# Design review: an antibody Fv against ArcR

The target is the HTH crp-type domain of the transcriptional regulator ArcR from Staphylococcus aureus.

Target sequence: KFAKDRIIKLICHLCQTVGYDQDEFYEIKQFLTIQLMSDMAGISRETAGHIIHELKDEKLVVKDHKNWLVSKHL

Starting Fv, with heavy (HC) and light (LC) chains each numbered sequentially: VH: QVQLVQSGAEVKKPGASVKVSCKASGYNLAESTLNWMRQAPGQGLEWMGWIFRNGLAIKYADKFQGRVTFTLDTSISTAYMELSRLRSDDTAVYYCARFGGGYIPLAYWGQGTLVTVSS VL: DVVMTQSPLSLPVTLGQPASISCRSSQSLLNLFGITLLHWYLQKPGQSPQLLIYKVSNRASGVPDRFSGSGSGTDFTLKISRVEAEDVGVYYCMQSRYTPYTFGQGTKLEIK

Computed backbone of the complex, before any changes:
Amino acid sequence: KFAKDRIIKLICHLCQTVGYDQDEFYEIKQFLTIQLMSDMAGISRETAGHIIHELKDEKLVVKDHKNWLVSKHL
Amino acid sequence: QVQLVQSGAEVKKPGASVKVSCKASGYNLAESTLNWMRQAPGQGLEWMGWIFRNGLAIKYADKFQGRVTFTLDTSISTAYMELSRLRSDDTAVYYCARFGGGYIPLAYWGQGTLVTVSS
Amino acid sequence: DVVMTQSPLSLPVTLGQPASISCRSSQSLLNLFGITLLHWYLQKPGQSPQLLIYKVSNRASGVPDRFSGSGSGTDFTLKISRVEAEDVGVYYCMQSRYTPYTFGQGTKLEIK
């Protein structure tokens, strides 16, 4: 629960600082991996991976090649 | 200038399918989001879903999941909505619409396509 | 699903008088980026809906300044300072915070 909040807060911060406006999504074009997100959020890579998978299943996060797309509905 | 022009009215029997087209001009259909809505006669508006970036992401409203398919043909700048296993309560005007730049939801709408389902 | 409740559903107005339409959402429309995703549309007779106000209070291009929007959280209002004949139609609020996007029932504005 706290881990999910941490990842979501991180993603929102990245959208607000380096995100590009792409209609219903923000696009993060900077290099970003699940490992890097886990390090920045202070949680295990396994936990971050699980949370990101859930967000993808809900279409709140989408990966386009190297770029991450984050729904404005997050 | 952005323009969305839809295919003409259709009459279908229950159990059939319908495919409504939406031709876009004035922007790149493959790089943006297109939404589909419907409006039953004398009723309000109902969102059906969207297709983003040539199918990179697609969201269908749960109510239509399994019966609706959104596609694009970028070579002719045309989007399609196909609704299968039609019922009489699918009678409606169907609209395509897109967002304007930034956070401007459903800024541009097609003219609507009346689909009548009757036996 | 977020339920959008409009009132009144029927709004007869004397030409030149103000009009006010209320919209209430079943949950907050504020997103995690600090933006409230509530919008207003007008559907004139025989036409497609057209955007009037987006993100609570921003007028769309070409919309006269007699239209204004306000509100926060779950309670929102569209106001027309002086109703003109061209304002006749059905007004819808719409939320885009959560999928499915949902519309209010509509408010039919007519000149008495």

Every structure and effect described here comes from a predictive model, and none rests on a binding measurement.

## 1. HC I58W

HC I58W is predicted to weaken binding relative to the starting Fv, which remains the working design. HC Ile58, in CDR-H2, only grazes target Lys59. With tryptophan there, the model cannot place the Fv reliably on the target. The large indole may be hard to fit at this edge of the interface, though no dependable contacts are available to confirm that.

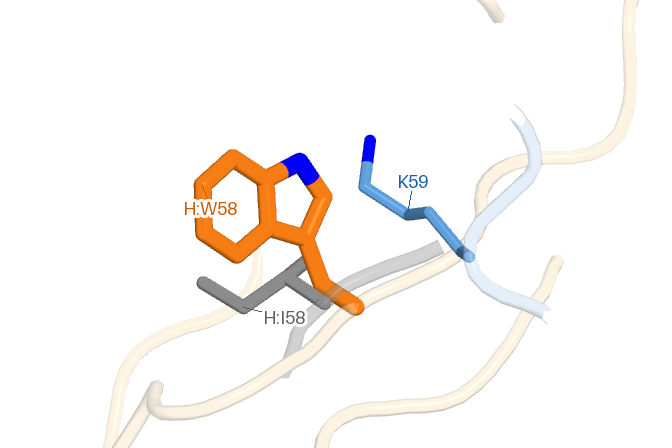
HC I58W beside target Lys59, with the old side chain in gray, the new one in orange and the target in blue. Here and below, any dashes link polar atoms that lie close in one sampled model; a bond that most other predictions lack is treated as absent in the text.

## 2. LC Y98H

Predicted affinity is essentially unchanged by LC Y98H, and the change is not kept. Tyrosine and histidine at this CDR-L3 position both make only glancing contact with target His73. Neither ring appears to contribute much, which would explain why the smaller one serves about equally well.

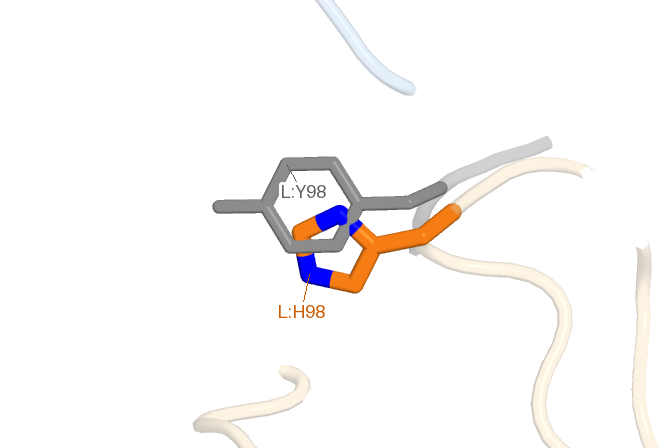
LC Y98H, with no target residue close enough to be drawn.

## 3. HC N35R, HC F99H and LC F33K

Together, HC N35R, HC F99H and LC F33K are computed to be unfavorable and are dropped. In the working design, HC Asn35 brushes target Glu24 and HC Phe99 rests against it, while LC Phe33 covers target Cys12, Cys15, Gln16, Tyr26 and Lys72. The variant's binding mode is uncertain. Putting a charged lysine where an aromatic ring lies so snugly is a plausible cost, but the effects of the three changes cannot be separated.

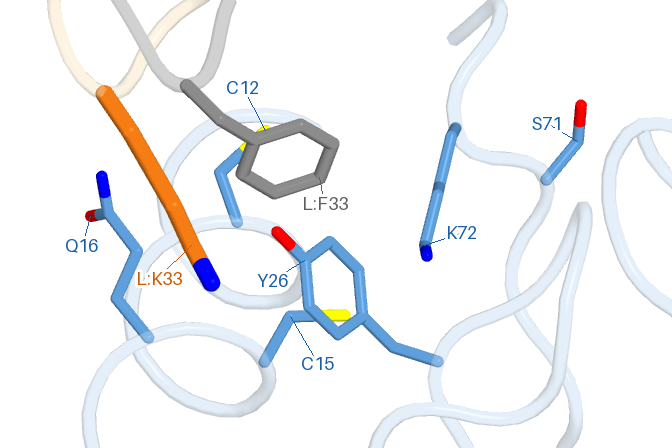
LC F33K, laid onto the earlier design's pose, near target Cys12, Cys15, Gln16, Tyr26 and Lys72.

## 4. HC F99L

HC F99L is predicted to destabilize the complex, so phenylalanine stays. This CDR-H3 ring lies against target Glu24, and the leucine variant has no well-defined placement. Leucine may give up the flat contact surface while offering the acidic target residue no polar partner in return.

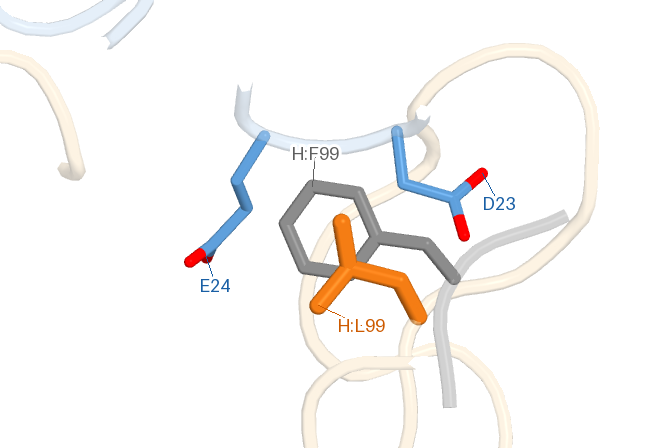
HC F99L next to target Asp23 and Glu24.

## 5. LC I35M

LC I35M is predicted to strengthen binding and enters the working design. In CDR-L1, Ile35 scarcely reaches target Tyr26, whereas methionine settles against target Lys72. Its longer, unbranched side chain probably has the reach and flexibility to meet the hydrocarbon stem of the lysine, which offers nonpolar surface despite its charged tip.

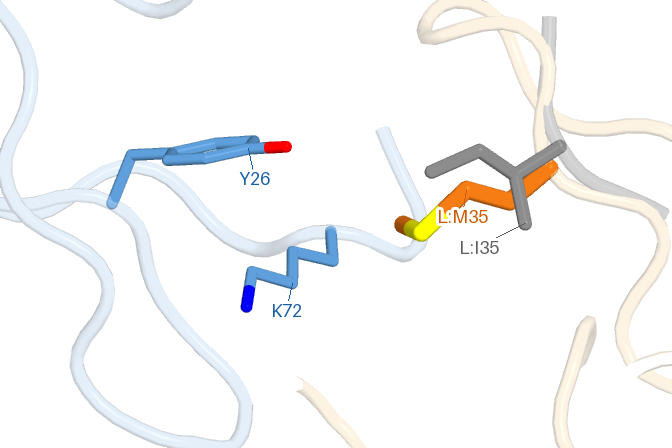
LC I35M with target Tyr26 and Lys72.

## 6. HC Y103R

With HC Y103R, predicted affinity is lower, and tyrosine is retained. HC Tyr103, in CDR-H3, contacts target Asp23 and Lys72, while arginine lies against target Asp21 instead, without a salt bridge. A positive charge might seem suited to this acidic stretch, but it apparently does not compensate for a ring that spans two target loops.

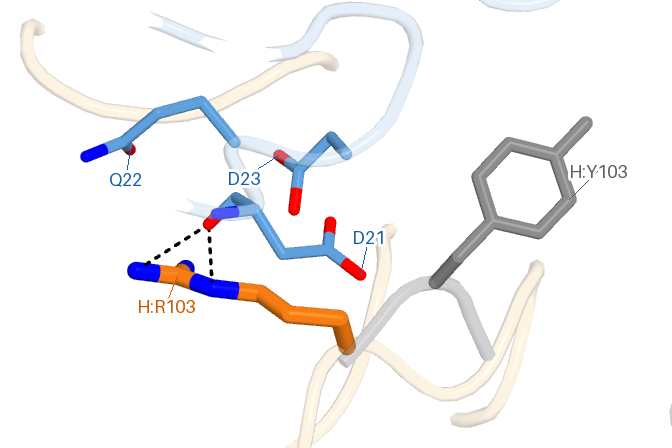
HC Y103R near target Asp21, Gln22 and Asp23, with the old binder laid onto the new pose.

## 7. HC R53H

HC R53H is computed to be strongly unfavorable and is set aside. HC Arg53, in CDR-H2, hydrogen-bonds to target Gln22 and forms salt bridges with target Glu27 and Asp64. The histidine variant cannot be positioned with confidence. Histidine is shorter and mostly uncharged at neutral pH, so it is unlikely to bridge the acidic pair as arginine does.

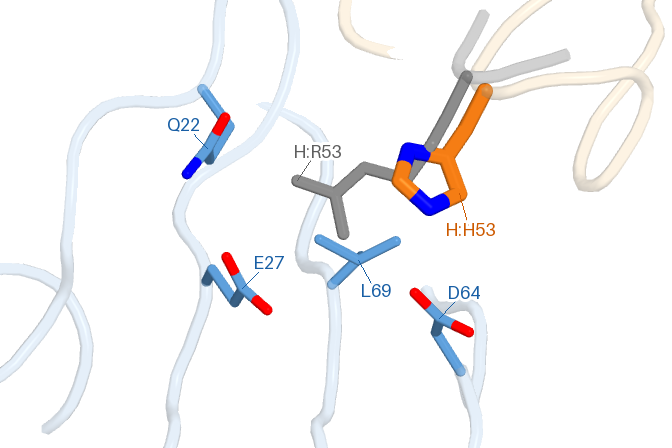
HC R53H among target Gln22, Glu27, Asp64 and Leu69.

## 8. HC T33S, HC L106A and LC V56A

The design carrying HC T33S, HC L106A and LC V56A is inferior by the score and goes no further. HC Thr33, in CDR-H1, hydrogen-bonds to target Asp23 and fits against both it and Glu24. HC Leu106 and LC Val56 have no consistent contact with the target. The new complex is too uncertain to interpret: the cost could come from the missing threonine methyl group or from reduced support for the binder's own loops.

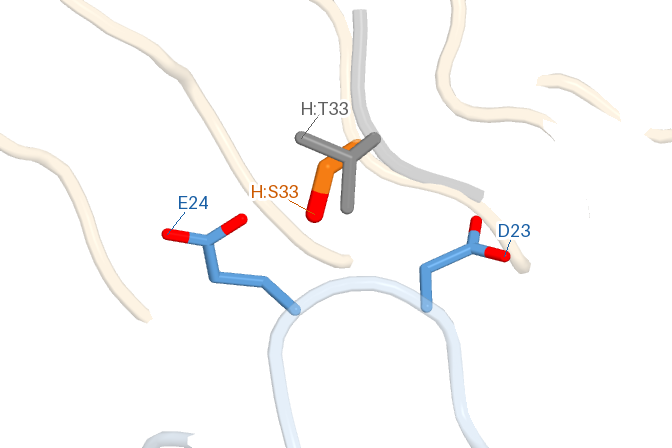
HC T33S beside target Asp23 and Glu24.

## 9. HC L56Y

Predicted affinity is much lower with HC L56Y, so the working design keeps leucine. HC Leu56, in CDR-H2, nestles against Val62, Asp64 and Leu69 on the target's strands. With tyrosine, no reliable binding arrangement emerges. This largely nonpolar patch seems to suit a compact aliphatic side chain better than a long, rigid ring with a polar tip.

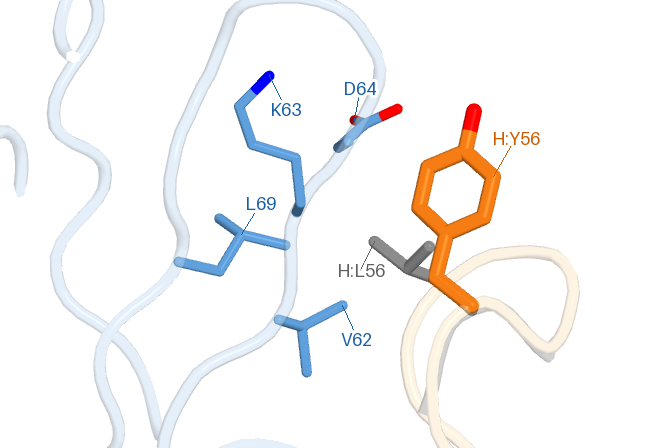
HC L56Y with target Val62, Lys63, Asp64 and Leu69.

## 10. LC M35Q

LC M35Q is predicted to weaken binding, and methionine stays. Glutamine loses the contact with target Lys72 and only skims target Tyr26, much as isoleucine does. Because glutamine is close to methionine in length, the three residues together suggest that this position benefits from both reach and nonpolar character.

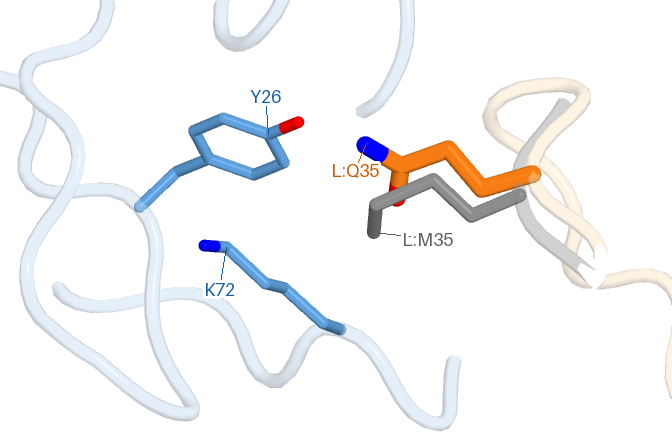
LC M35Q near target Tyr26 and Lys72.

## 11. LC F33L

The change LC F33L is computed to be unfavorable and is not adopted. LC Phe33, in CDR-L1, touches Cys12, Cys15 and Gln16 on a target helix, along with target Tyr26, Lys72 and Leu74. Of these, leucine keeps only Cys12, Tyr26 and Lys72. Hydrophobicity alone thus appears insufficient, and the broader phenyl ring probably fills the site more completely.

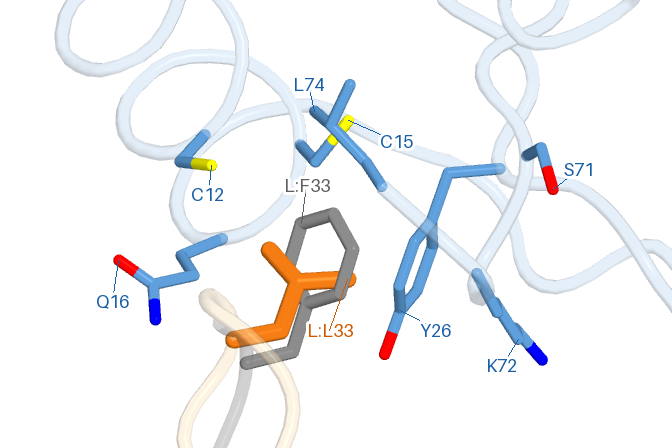
LC F33L amid target Cys12, Cys15, Gln16, Tyr26, Lys72 and Leu74.

## 12. HC S32G, HC W50N and HC F99N

In combination, HC S32G, HC W50N and HC F99N are predicted to stabilize the complex, and all three join the working design. Beforehand, HC Trp50 lies against target Glu24 and Phe25, and HC Phe99 against target Asp23 and Glu24. Afterward, HC Asn50 hydrogen-bonds to Glu24, and HC Asn99 bonds to both acids while staying close against Asp23. HC position 32 remains at the fringe of Asp23.

Nearby, HC Tyr103 gains contact with target Glu24 and a hydrogen bond to target His73, while HC Thr33 loses its packing against target Asp23. Amide donors plausibly suit this acidic loop, but no single change can be given the credit.

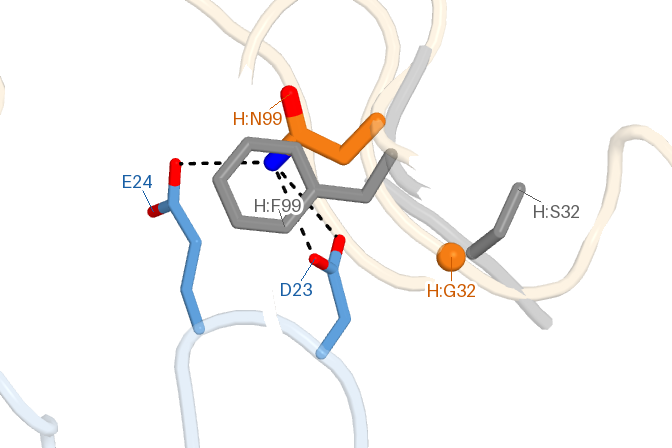
HC F99N and HC S32G with target Asp23 and Glu24.

## 13. HC T33N, LC N31D and LC Y101N

The set of HC T33N, LC N31D and LC Y101N is far inferior by the score and is discarded. HC Asn33 hydrogen-bonds to target Asp23 and Glu24 but lacks threonine's backbone bond to Asp23. LC Asp31 loses the bond that asparagine makes to the backbone of target Lys72, perhaps because aspartate has no side-chain donor. LC Asn101 gives up tyrosine's bonds to target Glu24 and His73 and hardly reaches the histidine.

HC Tyr103 also loses its bond to target His73. A new salt bridge from HC Lys59 to target Glu24 apparently cannot offset these combined losses.

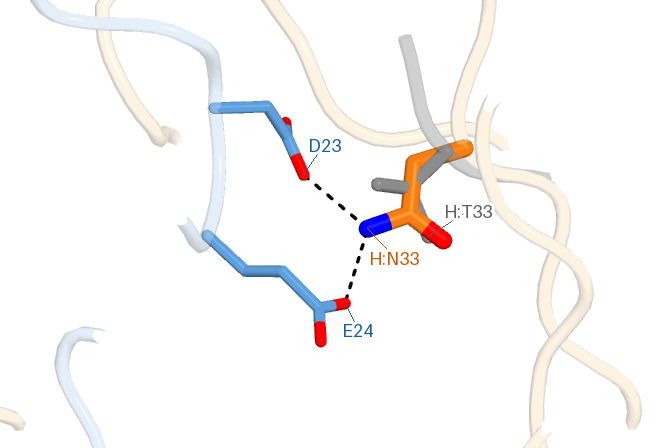
HC T33N next to target Asp23 and Glu24.

## 14. HC A57V

Predicted affinity is higher with HC A57V, which is carried into the working design. Alanine at this CDR-H2 position contacts only target Phe25. Valine keeps that contact and extends to target Lys59 and Val62, while HC Tyr103 gains packing against target His73. The small branched side chain likely fills space that alanine leaves open.

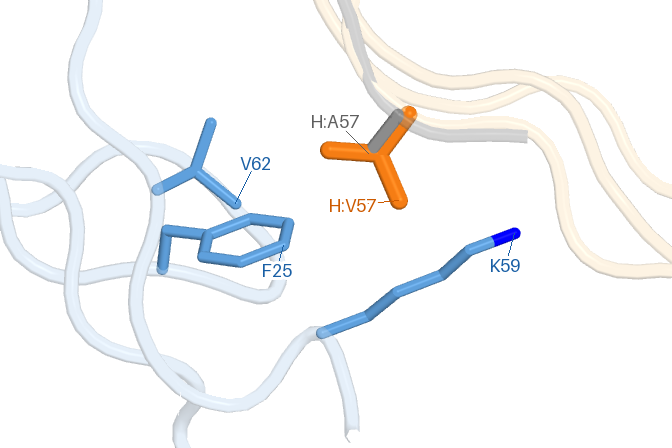
HC A57V with target Phe25, Lys59 and Val62.

## 15. HC F52S, LC F33W and LC R97I

HC F52S, LC F33W and LC R97I together are predicted to destabilize the complex severely, and none is kept. In the working design, HC Phe52 meets target Phe25, LC Phe33 fills the site beside the target helix, and LC Arg97 hydrogen-bonds to the backbone of target His73 and Leu74. The model finds no trustworthy placement for the variant. Lost aromatic contact, crowding by tryptophan and lost hydrogen bonds are all possible causes.

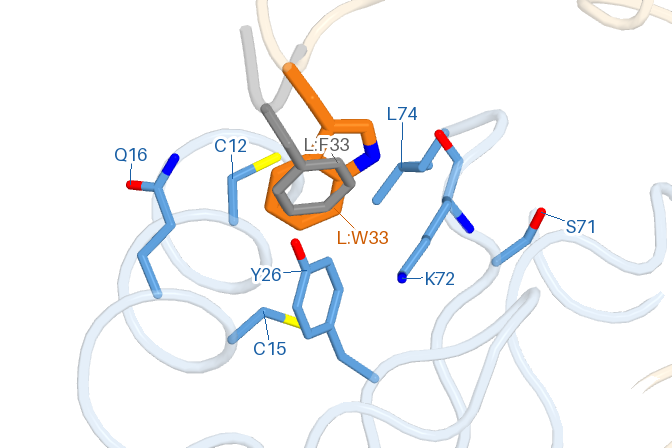
LC F33W among target Cys12, Cys15, Gln16, Tyr26, Lys72 and Leu74.

## 16. HC G32S, HC N99F and HC G100A

Combining HC G32S, HC N99F and HC G100A is computed to be roughly neutral, and the working design stands. HC Phe99 lies against target Asp23 and Glu24 without asparagine's hydrogen bonds, while HC positions 32 and 100 stay marginal to Asp23. HC Thr33 regains packing against that residue. Three other contacts disappear: HC Asn50 with target Glu24, HC Leu56 with target Leu69, and HC Lys59 with target His73.

The contacts do not readily explain the tie. Since two changes from design 12 are undone here, HC W50N may matter most in that set, but the other differences leave this unproven.

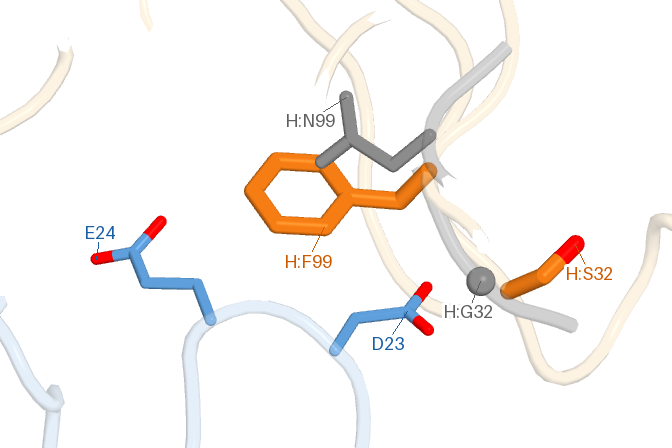
HC N99F and HC G32S beside target Asp23 and Glu24.

## 17. HC F52T

HC F52T is predicted to weaken binding, so phenylalanine is retained. Threonine still touches target Phe25, but its CDR-H2 neighbors lose contacts. HC Arg53 gives up its hydrogen bond to target Gln22 and comes against target Leu69, HC Leu56 loses Leu69, and HC Val57 loses target Lys59. The phenyl ring may therefore help position the loop as well as touch the target.

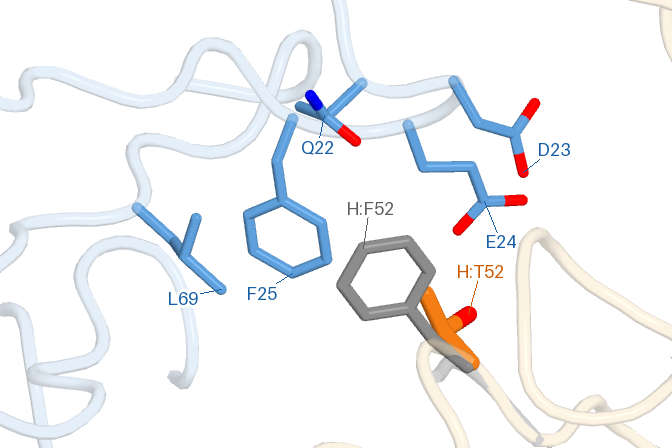
HC F52T near target Gln22, Asp23, Glu24, Phe25 and Leu69.

## The best design and what the predictions favor

The best design of the series carries LC I35M with HC S32G, W50N, A57V and F99N. It is far superior to the starting Fv by the score, and its interface is predicted with confidence.

Final sequence: VH: QVQLVQSGAEVKKPGASVKVSCKASGYNLAEGTLNWMRQAPGQGLEWMGNIFRNGLVIKYADKFQGRVTFTLDTSISTAYMELSRLRSDDTAVYYCARNGGGYIPLAYWGQGTLVTVSS VL: DVVMTQSPLSLPVTLGQPASISCRSSQSLLNLFGMTLLHWYLQKPGQSPQLLIYKVSNRASGVPDRFSGSGSGTDFTLKISRVEAEDVGVYYCMQSRYTPYTFGQGTKLEIK

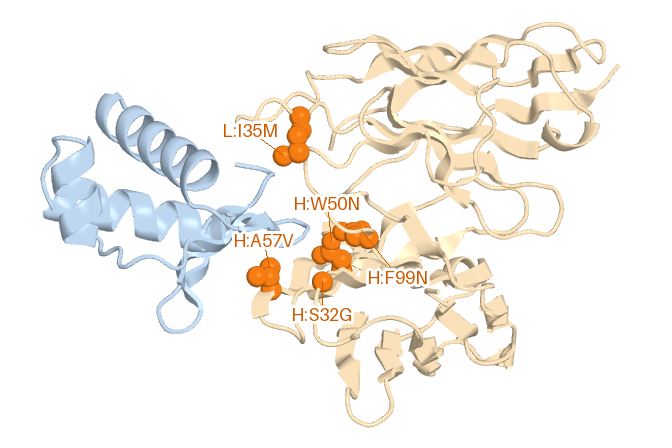
The whole final complex, with the target in pale blue, the binder in pale orange and the side chains that differ from the start as orange spheres.

Against the target's strands, the predictions favor a CDR-H2 that pairs positive charge with closely fitted nonpolar groups. HC Arg53 bridges target Glu27 and Asp64, while aromatic HC Phe52 and aliphatic HC Leu56 and Val57 cover target Phe25, Val62 and Leu69.

At the target's Asp23 and Glu24 loop, the favored design supplies hydrogen bonds from HC Thr33, Asn50 and Asn99 and from LC Tyr101, with HC Tyr103 reaching across to target Lys72 and His73. Most of this evidence comes from grouped changes, and phenylalanine also appears workable at HC position 99.

Near the target's helix and C-terminal loop, the predictions favor a phenyl ring at LC position 33 and a long, flexible nonpolar side chain at LC position 35. LC Asn31 and Arg97 add hydrogen bonds to the target backbone.

The single changes to avoid most, by the predictions, are histidine at HC position 53 and tyrosine at HC position 56. Also disfavored are tryptophan at HC position 58, leucine at HC position 99, glutamine at LC position 35, and giving up the aromatic rings of HC Phe52, HC Tyr103 or LC Phe33.